The target is the attachment invasion locus protein from Gammaproteobacteria.

Target sequence: MQVQIMRAAIATVLMAISTSAIASNDKLYSVNPGAFIFHAYEPKTDYTQYFDNQYIAVERKLNAQSDYSLSVGTLVNSFSNRCMLLGVRKDWWEKGHWTFKGGYAYAGEFFFSQFSHCGDEGIYRNIKDAVGIGFAPYIYHALQYDFNDHFGLEGGVILPGIVVLSMQFHF

Starting minibinder: DEEEEERMRRRFERFLRMLDILFEFFEDEEGGDPEELAAALQEVVDEAEDDPDEEADLRRLALFLYFAYVAIREDEKRKQ

Computed backbone of the complex, before any changes:
């Protein structure tokens, strides 16, 4: 009982700190509830395609004035294994409804047992064999059009040639 | 199993605390000393001493967040 009360109090304090940033009337959070993925120049194996990646991510601007956001999410990699995504997004420029942005992230077997199979195959396994933890870097650049303050569409490319289309909701 | 569920909750709570520490340092207009950020992150890492896998994950997260902070603050200075 005292442990549950203390954890509830800690979680409430952490939520209150985060809620205070949201309550400042800035749209700090964004959610991508899915993505369409197409491997333009990957001929050799049966990679995951289209909507099979089960992508979802949450982003938070570092503060109201920042061009940077921290991104946390999950996806199923090209080898059909569940991974955690952790990275940074930068808005390189904005003009009207358009934003050009970059994402610099890692997908890997991080923090939770639900991601423990991320390093089982392919490049993830090769890295795991070399350094003891399976992951792969993701370098992503996209152009986004925001229809209003709450909803936009983004399209971009993950190096070396994965095309991504996604919806993003701002809160 | 309650023990496993409890351990997962602790890991998740610590993960969120690490992120909130970073966000707090970015709320300051002048920016905090990177050494103070490193110390604050290390305190959370130290709490996981009894869970070596979590401690290792948190140490890696601390390094990522620290270097992101330094890099972003340096980029912000150059644009002024």
């Amino acid at each position: 009982m005292q442990v549950q009360i203390m954890r509830a109090a800690i979680a409430t304090v952490l939520m209150a700190i985060s809620t205070s940033a949201i309550a400042s009337n800035d749209k700090l959070y964004s959610v991508n509830p899915g993505a369409f993925i197409f491997h333009a120049y990957e001929p050799k194996t049966d990679y995951t395609q289209y909507f099979d990646n089960q992508y979802i991510a949450v982003e938070r601007k570092l503060n109201a004035q920042s061009d940077y956001s921290l991104s946390v999410g999950t996806l199923v990699n090209s080898f059909s294994n569940r991974c955690m995504l952790l990275g940074v997004r930068k808005d390189w420029w904005e003009k009207g409804h358009w934003t050009f942005k970059g994402g610099y992230a890692y997908a890997g077997e991080f923090f939770f047992s639900q991601f423990s199979h991320c390093g089982d195959e392919g490049i993830y396994r090769n890295i795991k064999d070399a350094v003891g933890i399976g992951f792969a870097p993701y370098i992503y650049h996209a152009l986004q059009y925001d229809f209003n303050d709450h909803f936009g569409l983004e399209g971009g490319v993950i190096l070396p040639g994965i095309v991504v289309l996604s919806m993003q909701f701002h809160f | 199993d309650e023990e496993e569920e409890e351990r997962m909750r602790r890991r998740f709570e610590r993960f969120l605390r690490m992120l909130d520490i970073l966000f707090e340092f970015f709320e300051d207009e002048e920016g905090g000393d990177p050494e103070e950020l490193a110390a604050a992150l290390q305190e959370v890492v130290d709490e996981a001493e009894d869970d070596p896998d979590e401690e290792a994950d948190l140490r890696r997260l601390a390094l990522f967040l620290y270097f992101a902070y330094v890099a972003i603050r340096e980029d912000e200075k150059r644009k002024q």

Every gain, loss or tie described here is a computational estimate, as is every structure, and none is measured.

Round 1 changes binder Phe15 to Leu, Leu22 to Val and Phe64 to Thr. In the first helix, Phe15 rests on target Val72, Met84 and Phe111, and Leu22 grazes target Leu62 and Leu70. In the third, Phe64 covers target Leu86 and Gly87. These mutations leave a weaker predicted binder, so the starting design remains the running best. Leu15 keeps only target Phe111, Val22 only grazes Leu70, and Thr64 has no stable partner. The smaller side chains probably cover too little of the target's hydrophobic strands.

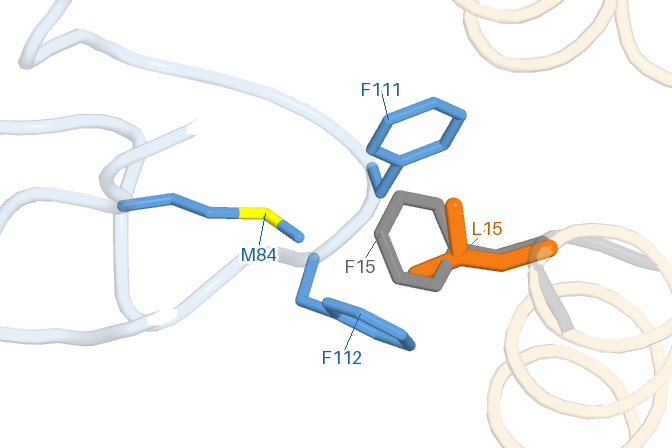
Binder Phe15 to Leu in superimposed models near target Met84, Phe111 and Phe112, with the old side chain gray, the new one orange and target residues blue. In every panel, a dashed line is a polar contact in that particular model; the description keeps to bonds found in a majority of the models.

Round 2 changes binder Met8, which lies against target loop residue Phe112, to Gln. The predicted effect on binding is neutral, and the running best stands. Gln8 only brushes target Phe111, Phe112 and Ser113, suggesting that firm hydrophobic packing here matters little.

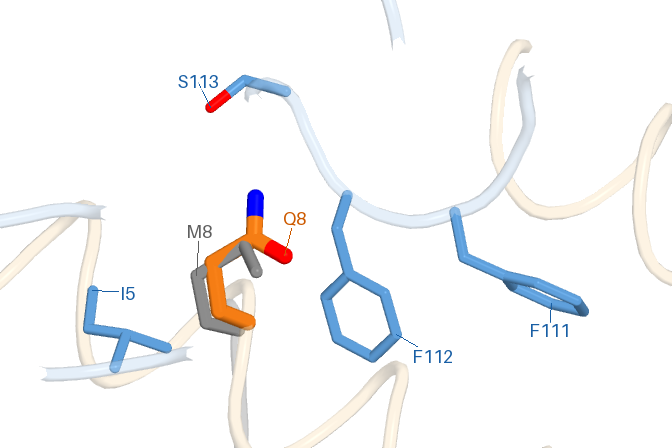
Binder Met8 to Gln in superimposed models, with target Phe111, Phe112 and Ser113.

Round 3 changes binder Phe12, which contacts target Phe112, to Met, and Leu16, which has no regular partner, to Asn. Given these mutations, the binder is expected to bind better, and it becomes the running best. Met12 keeps target Phe112 and adds Thr12 and Met15 in a target helix. Asn16 hydrogen-bonds to the backbone of target Met15 and Ile17, and both it and binder Phe15 meet target Ala16. Engaging this helix may explain the gain, though neither mutation can be credited alone.

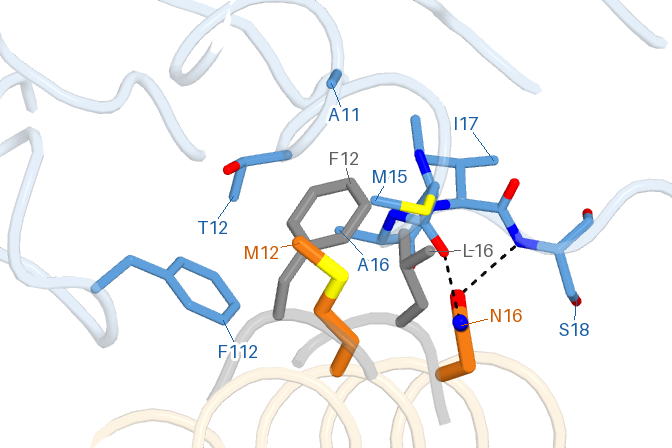
Binder Phe12 to Met and Leu16 to Asn, with target Thr12, Met15, Ala16, Ile17 and Phe112.

Round 4 changes binder Asp57 to Trp and Leu58 to Ile. Both sit against target Phe111, and Asp57 also hydrogen-bonds to its backbone. The pair leaves the binder weaker in the prediction and is dropped. Trp57 spreads over target Glu109, Phe110 and Phe111 without that bond, Ile58 hardly reaches Phe111, and binder Asn16 loses its bond to target Met15. Extra bulk seems a poor substitute for a carboxylate suited to a backbone NH.

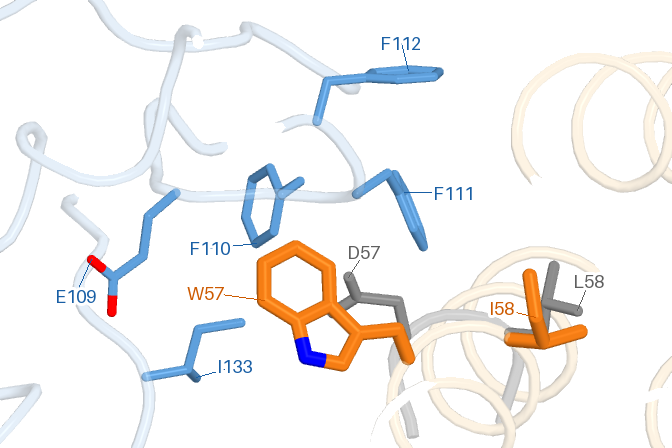
Binder Asp57 to Trp and Leu58 to Ile, with target Glu109, Phe110 and Phe111.

Round 5 changes binder Asp20, which has no lasting target contact, to Glu, and Leu65, which skims target Leu70, to Asn. The computed effect on binding is strongly negative, and both are discarded. The variant cannot be placed reliably on the target, so its contacts offer no explanation. A polar Asn beside the hydrophobic face may disturb the interface or the binder's own packing.

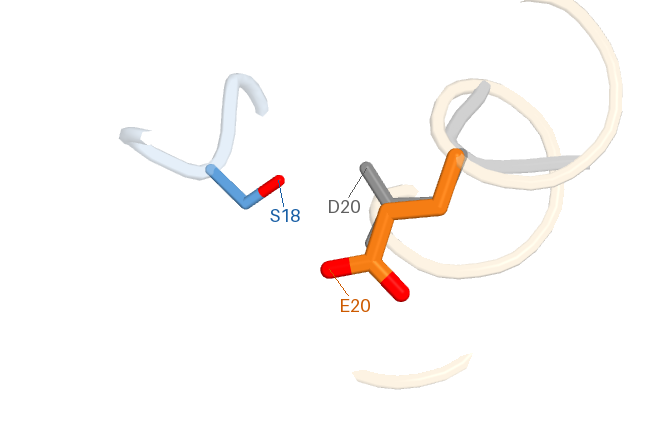
Binder Asp20 to Glu, overlaid on the earlier design's pose, with target Ser18.

Round 6 changes binder Glu4, in slight contact with target Ser113, to Arg, and Leu58, against target Phe111, to Met. With these mutations the binder is predicted to bind worse, so the running best holds. Arg4 finds no partner, Met58 only grazes target Phe111, and binder Asp57 loses its backbone bond there. As in round 4, replacing Leu58 accompanies a looser hold on this loop, hinting that leucine's shape suits it.

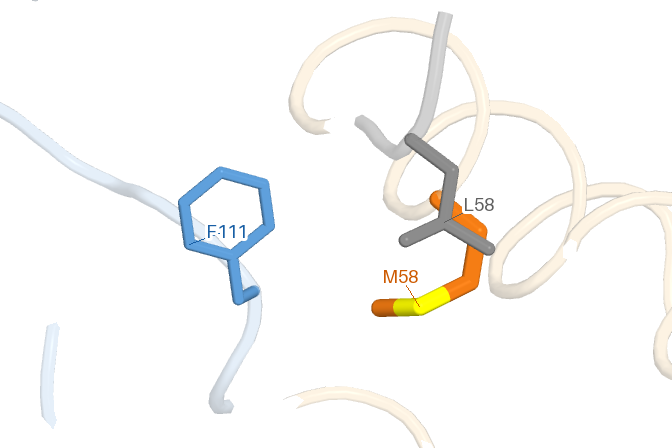
Binder Leu58 to Met, with target Phe111.

Round 7 changes binder Leu22 to Phe and Ala68 to Ser. Leu22 only just reaches target Leu62 and Leu70, and Ala68 is equally marginal at target Val88. The mutations yield a stronger predicted binder, the new running best. Phe22 settles onto both target leucines, and binder Phe64 gains target Leu70, while Ser68 stays marginal. Some contacts with target Met15 and Ala16 disappear, including the bond from binder Asn16. The larger ring plausibly fills space that Leu left open, although Ser68 may also contribute.

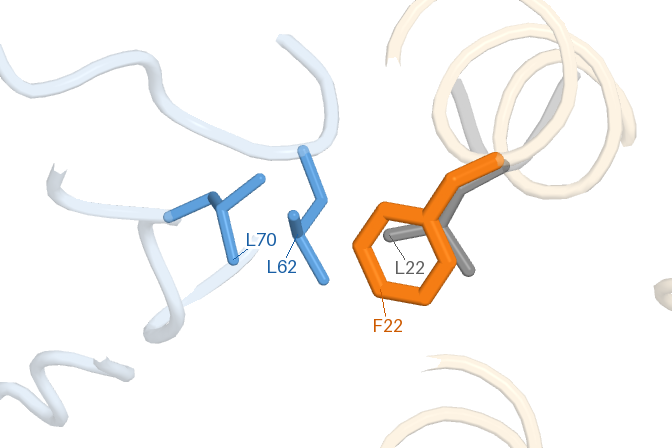
Binder Leu22 to Phe, with target Leu62 and Leu70.

Round 8 changes binder Leu19, which rests on target Leu70, to Ile, and Asp75 to Asn. Asp75 packs against and hydrogen-bonds to target Tyr68, and forms a salt bridge with target Lys90. The modelled effect on binding is negative, and neither is kept. Neutral Asn75 retains the hydrogen bond but not the salt bridge. Ile19 still meets target Leu70, but binder Phe22, Phe64 and Leu65 lose it. Either the missing charge or the looser packing could be responsible.

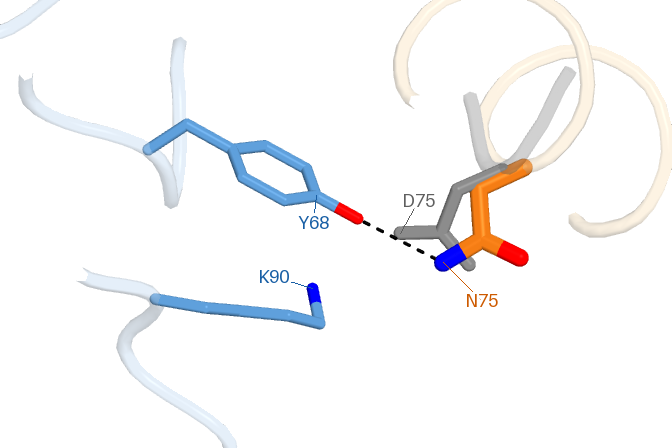
Binder Asp75 to Asn, with target Tyr68 and Lys90.

Round 9 changes binder Arg60, which leans on target loop residue Ile133, to Glu. Given this mutation, the binder is predicted to bind less well, and Arg stays. Glu60 contacts target Phe110 instead, while binder Met12 and Phe15 pick up contacts elsewhere. A carboxylate may be poorly accommodated among these nonpolar side chains, whereas arginine has a longer hydrocarbon stem to offer them.

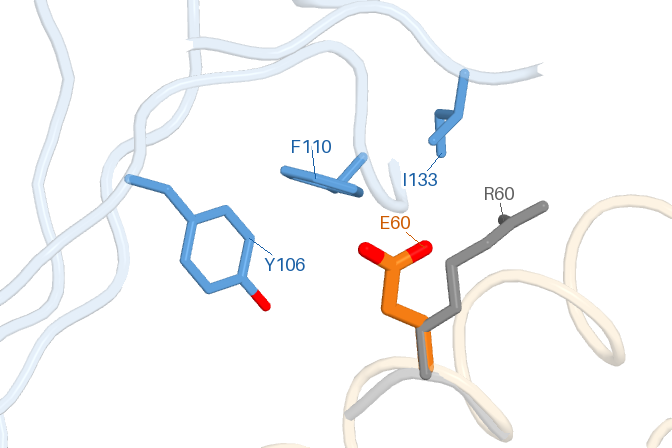
Binder Arg60 to Glu, with target Tyr106, Phe110 and Ile133.

Round 10 changes binder Arg11 to Lys and Asn16 to Leu. Arg11 hydrogen-bonds to the backbone of target Phe111 and lies against Phe112, while Asn16 currently has no stable contact. These mutations leave a weaker binder by prediction and are set aside. Lys11 keeps the bond but loses target Phe112, and Leu16 meets target Met15. The flat guanidinium of arginine may suit that aromatic ring better, though the return to Leu16 could also be costly.

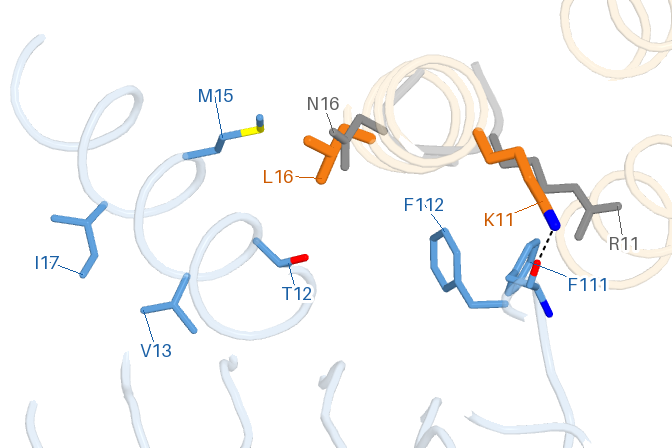
Binder Arg11 to Lys and Asn16 to Leu, with target Met15, Phe111 and Phe112.

Round 11 changes binder Leu19, on target Leu70, to Asn, and Phe64 to Ile. Phe64 now spans target Leu70, Leu86, Gly87, Val88 and Tyr106. The predicted effect on binding is sharply negative, so the running best is unchanged. Ile64 holds none of these contacts, binder Leu65 loses target Leu70, and Asn19 places a polar amide against that leucine. Together with Thr64 in round 1, this suggests that short, beta-branched side chains cannot reach the surface the ring covers.

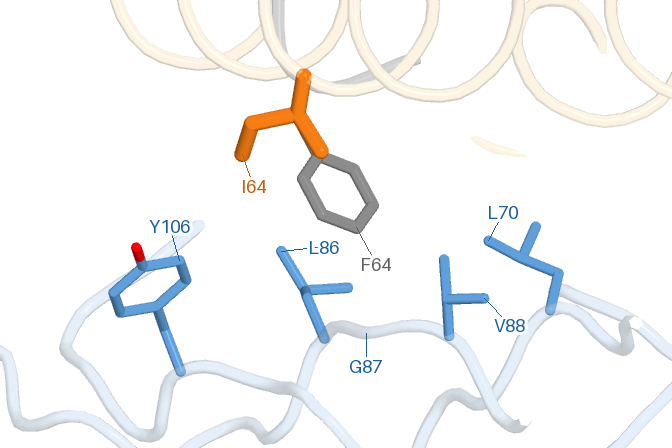
Binder Phe64 to Ile, with target Leu70, Leu86, Gly87, Val88 and Tyr106.

Round 12 changes binder Asn16, still without a regular partner, to Tyr, and Asp57, bonded to the backbone of target Phe111, to Ser. With this pair the binder is expected to bind worse, and it is not carried forward. Tyr16 finds nothing to hold. Ser57 still touches target Phe111, but both it and binder Arg11 lack the backbone bonds made before, which probably leaves that loop less well secured.

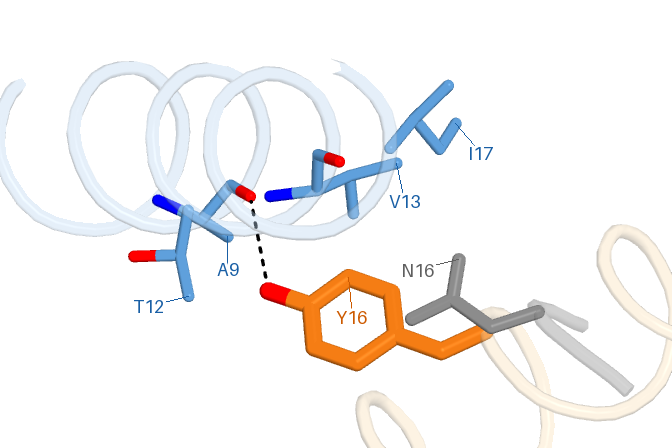
Binder Asn16 to Tyr, with target Thr12, Val13 and Ile17.

Round 13 changes binder Leu19 to Ile, Phe26 to Tyr and Arg60 to Glu. Leu19 contacts target Leu70, and Arg60 target Ile133. Phe26 lies on target Leu62 and makes a backbone hydrogen bond with target Asn63. The mutations leave the binder with lower predicted affinity and are dropped. Ile19 loses its contact, Tyr26 keeps target Leu62 without the bond, and Glu60 meets target Tyr106 and Phe110. Binder Glu27 gains a salt bridge to the target's Arg60, apparently too little to compensate. Glu60 was unfavorable alone, so the cost of the other mutations is uncertain.

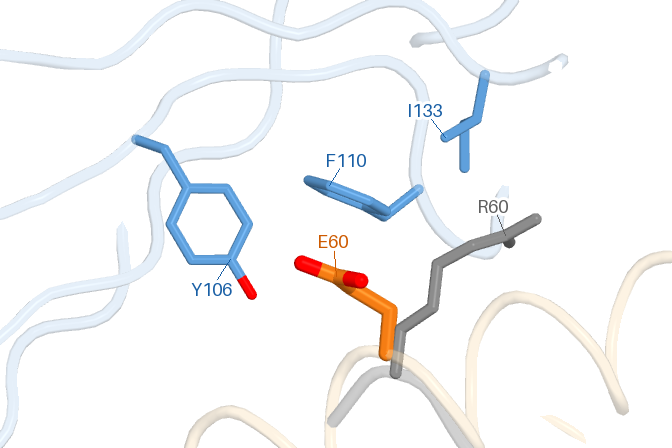
Binder Arg60 to Glu, with target Tyr106, Phe110 and Ile133.

Round 14 changes only binder Arg60, against target Ile133, to Tyr. The computed effect on binding is negative and large, so Arg remains. Tyr60 still rests on target Ile133, and binder Met12 and Phe15 gain target Met15. The contacts do not account for the drop.

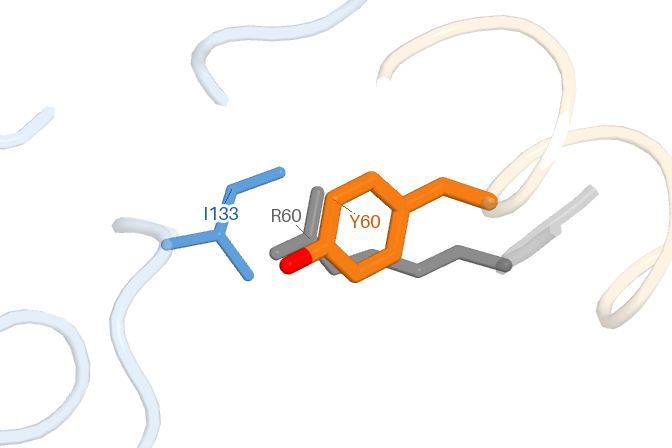
Binder Arg60 to Tyr, with target Ile133.

Round 15 changes binder Lys79 to Arg. Near the end of the third helix, Lys79 forms a salt bridge with target Asp67 and sits close to the like charge of target Lys90. Given Arg79, the binder is expected to bind better, and it takes over as the running best. The neighbors are the same, so the contacts show no cause. Arginine's more dispersed charge might pair well with the aspartate while tolerating the lysine.

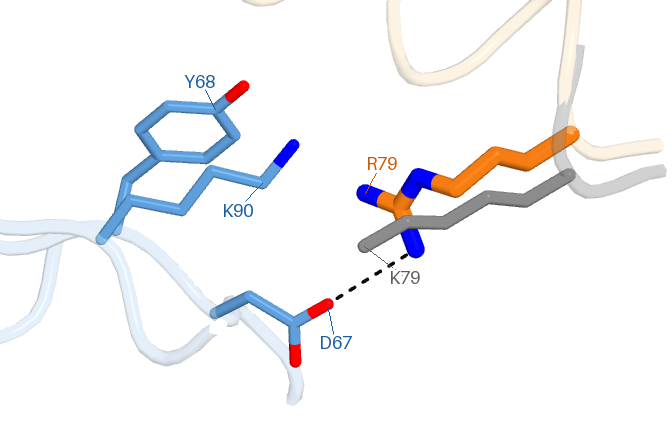
Binder Lys79 to Arg, with target Asp67, Tyr68 and Lys90.

Round 16 changes binder Phe23 to Leu, Asp33 to Pro and Arg60 to Phe. Phe23 contacts the target's Arg60, Leu62 and Leu70, Asp33 sits in a binder loop with no target partner, and binder Arg60 touches target Ile133. These mutations produce a stronger predicted binder and enter the running best. Leu23 gives up only target Leu70, and Pro33 remains unengaged. Phe60 joins target Tyr106, Phe110 and Phe135, and binder Asn16 regains its bond to target Met15. Aromatic packing is a plausible benefit, but Tyr60 did not reach this cluster, so the missing hydroxyl or the accompanying mutations may matter.

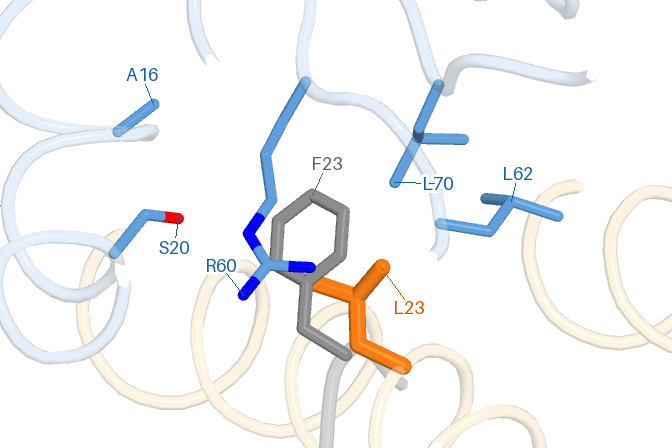
Binder Phe23 to Leu, with target Arg60, Leu62 and Leu70.

Round 17 changes binder Phe26 to Leu, Asp57 to Ala and Leu65 to Arg. Phe26 engages target Leu62 and Asn63, Asp57 lies against target Phe110 and Phe111 and bonds to the latter's backbone, and Leu65 brushes target Leu70. The predicted effect on binding is severely negative, and all are discarded. No trustworthy pose emerges. Ala cannot make the aspartate's side-chain bond, and this is again a polar replacement for Leu65, but the causes cannot be separated.

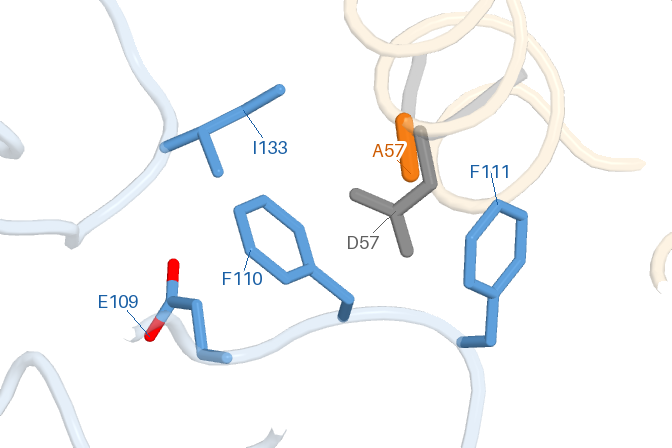
Binder Asp57 to Ala, overlaid on the earlier design's pose, with target Glu109, Phe110 and Phe111.

Round 18 changes binder Asp20, which skims target Thr19, to Glu, and Leu23, against the target's Arg60 and Leu62, to Thr. With these mutations the binder is predicted to bind much worse, so neither is kept. Glu20 only grazes target Ser20, and Thr23 loses target Leu62. Thr may be too short and polar for this patch, but Glu20 also featured in the large drop of round 5 and may share the blame.

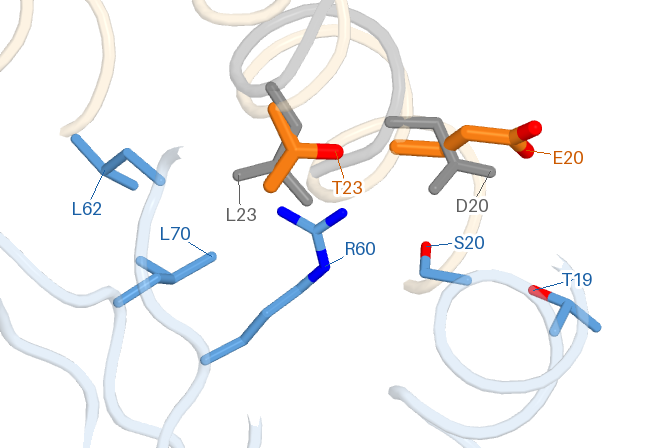
Binder Leu23 to Thr and Asp20 to Glu, with target Thr19, Ser20, Arg60 and Leu62.

The best design overall comes from round 16 and also carries the mutations of rounds 3, 7 and 15. It has a confidently modelled interface and is predicted to bind far better than the start.

Final minibinder: DEEEEERMRRRMERFNRMLDIFLEFFEDEEGGPPEELAAALQEVVDEAEDDPDEEADLRFLALFLYFSYVAIREDEKRRQ

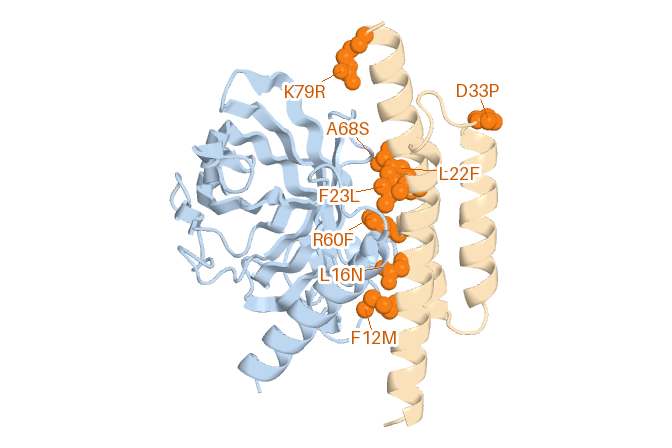
The final complex, with the target pale blue, the binder pale orange and side chains that differ from the start as orange spheres.

For this target, the predictions favor broad hydrophobic coverage of the strands and neighboring loops. Binder Phe15 covers target Val72, Met84, Leu86 and Phe111, and binder Phe64 covers target Gly87, Val88 and Tyr106. Binder Leu19, Phe22, Leu23 and Phe26 enclose target Leu62 and Leu70, binder Leu58 and Leu61 hold target Phe111, and binder Phe60 meets the aromatic cluster around target Phe110. Flexible Met12 and polar Asn16 of the binder engage the target helix, while binder position 8 tolerates Gln.

The predictions also favor specific polar partners: binder Arg11 and Asp57 for the backbone of target Phe111, binder Asp75 for target Tyr68 and Lys90, and binder Arg79 for target Asp67. They disfavor Glu or Tyr at binder position 60. With less certainty, since these mutations come in groups, they argue against smaller or beta-branched replacements for the binder's hydrophobic contact residues, polar side chains at 19, 23 or 65, Glu at 20, and giving up Asp57 or Asp75.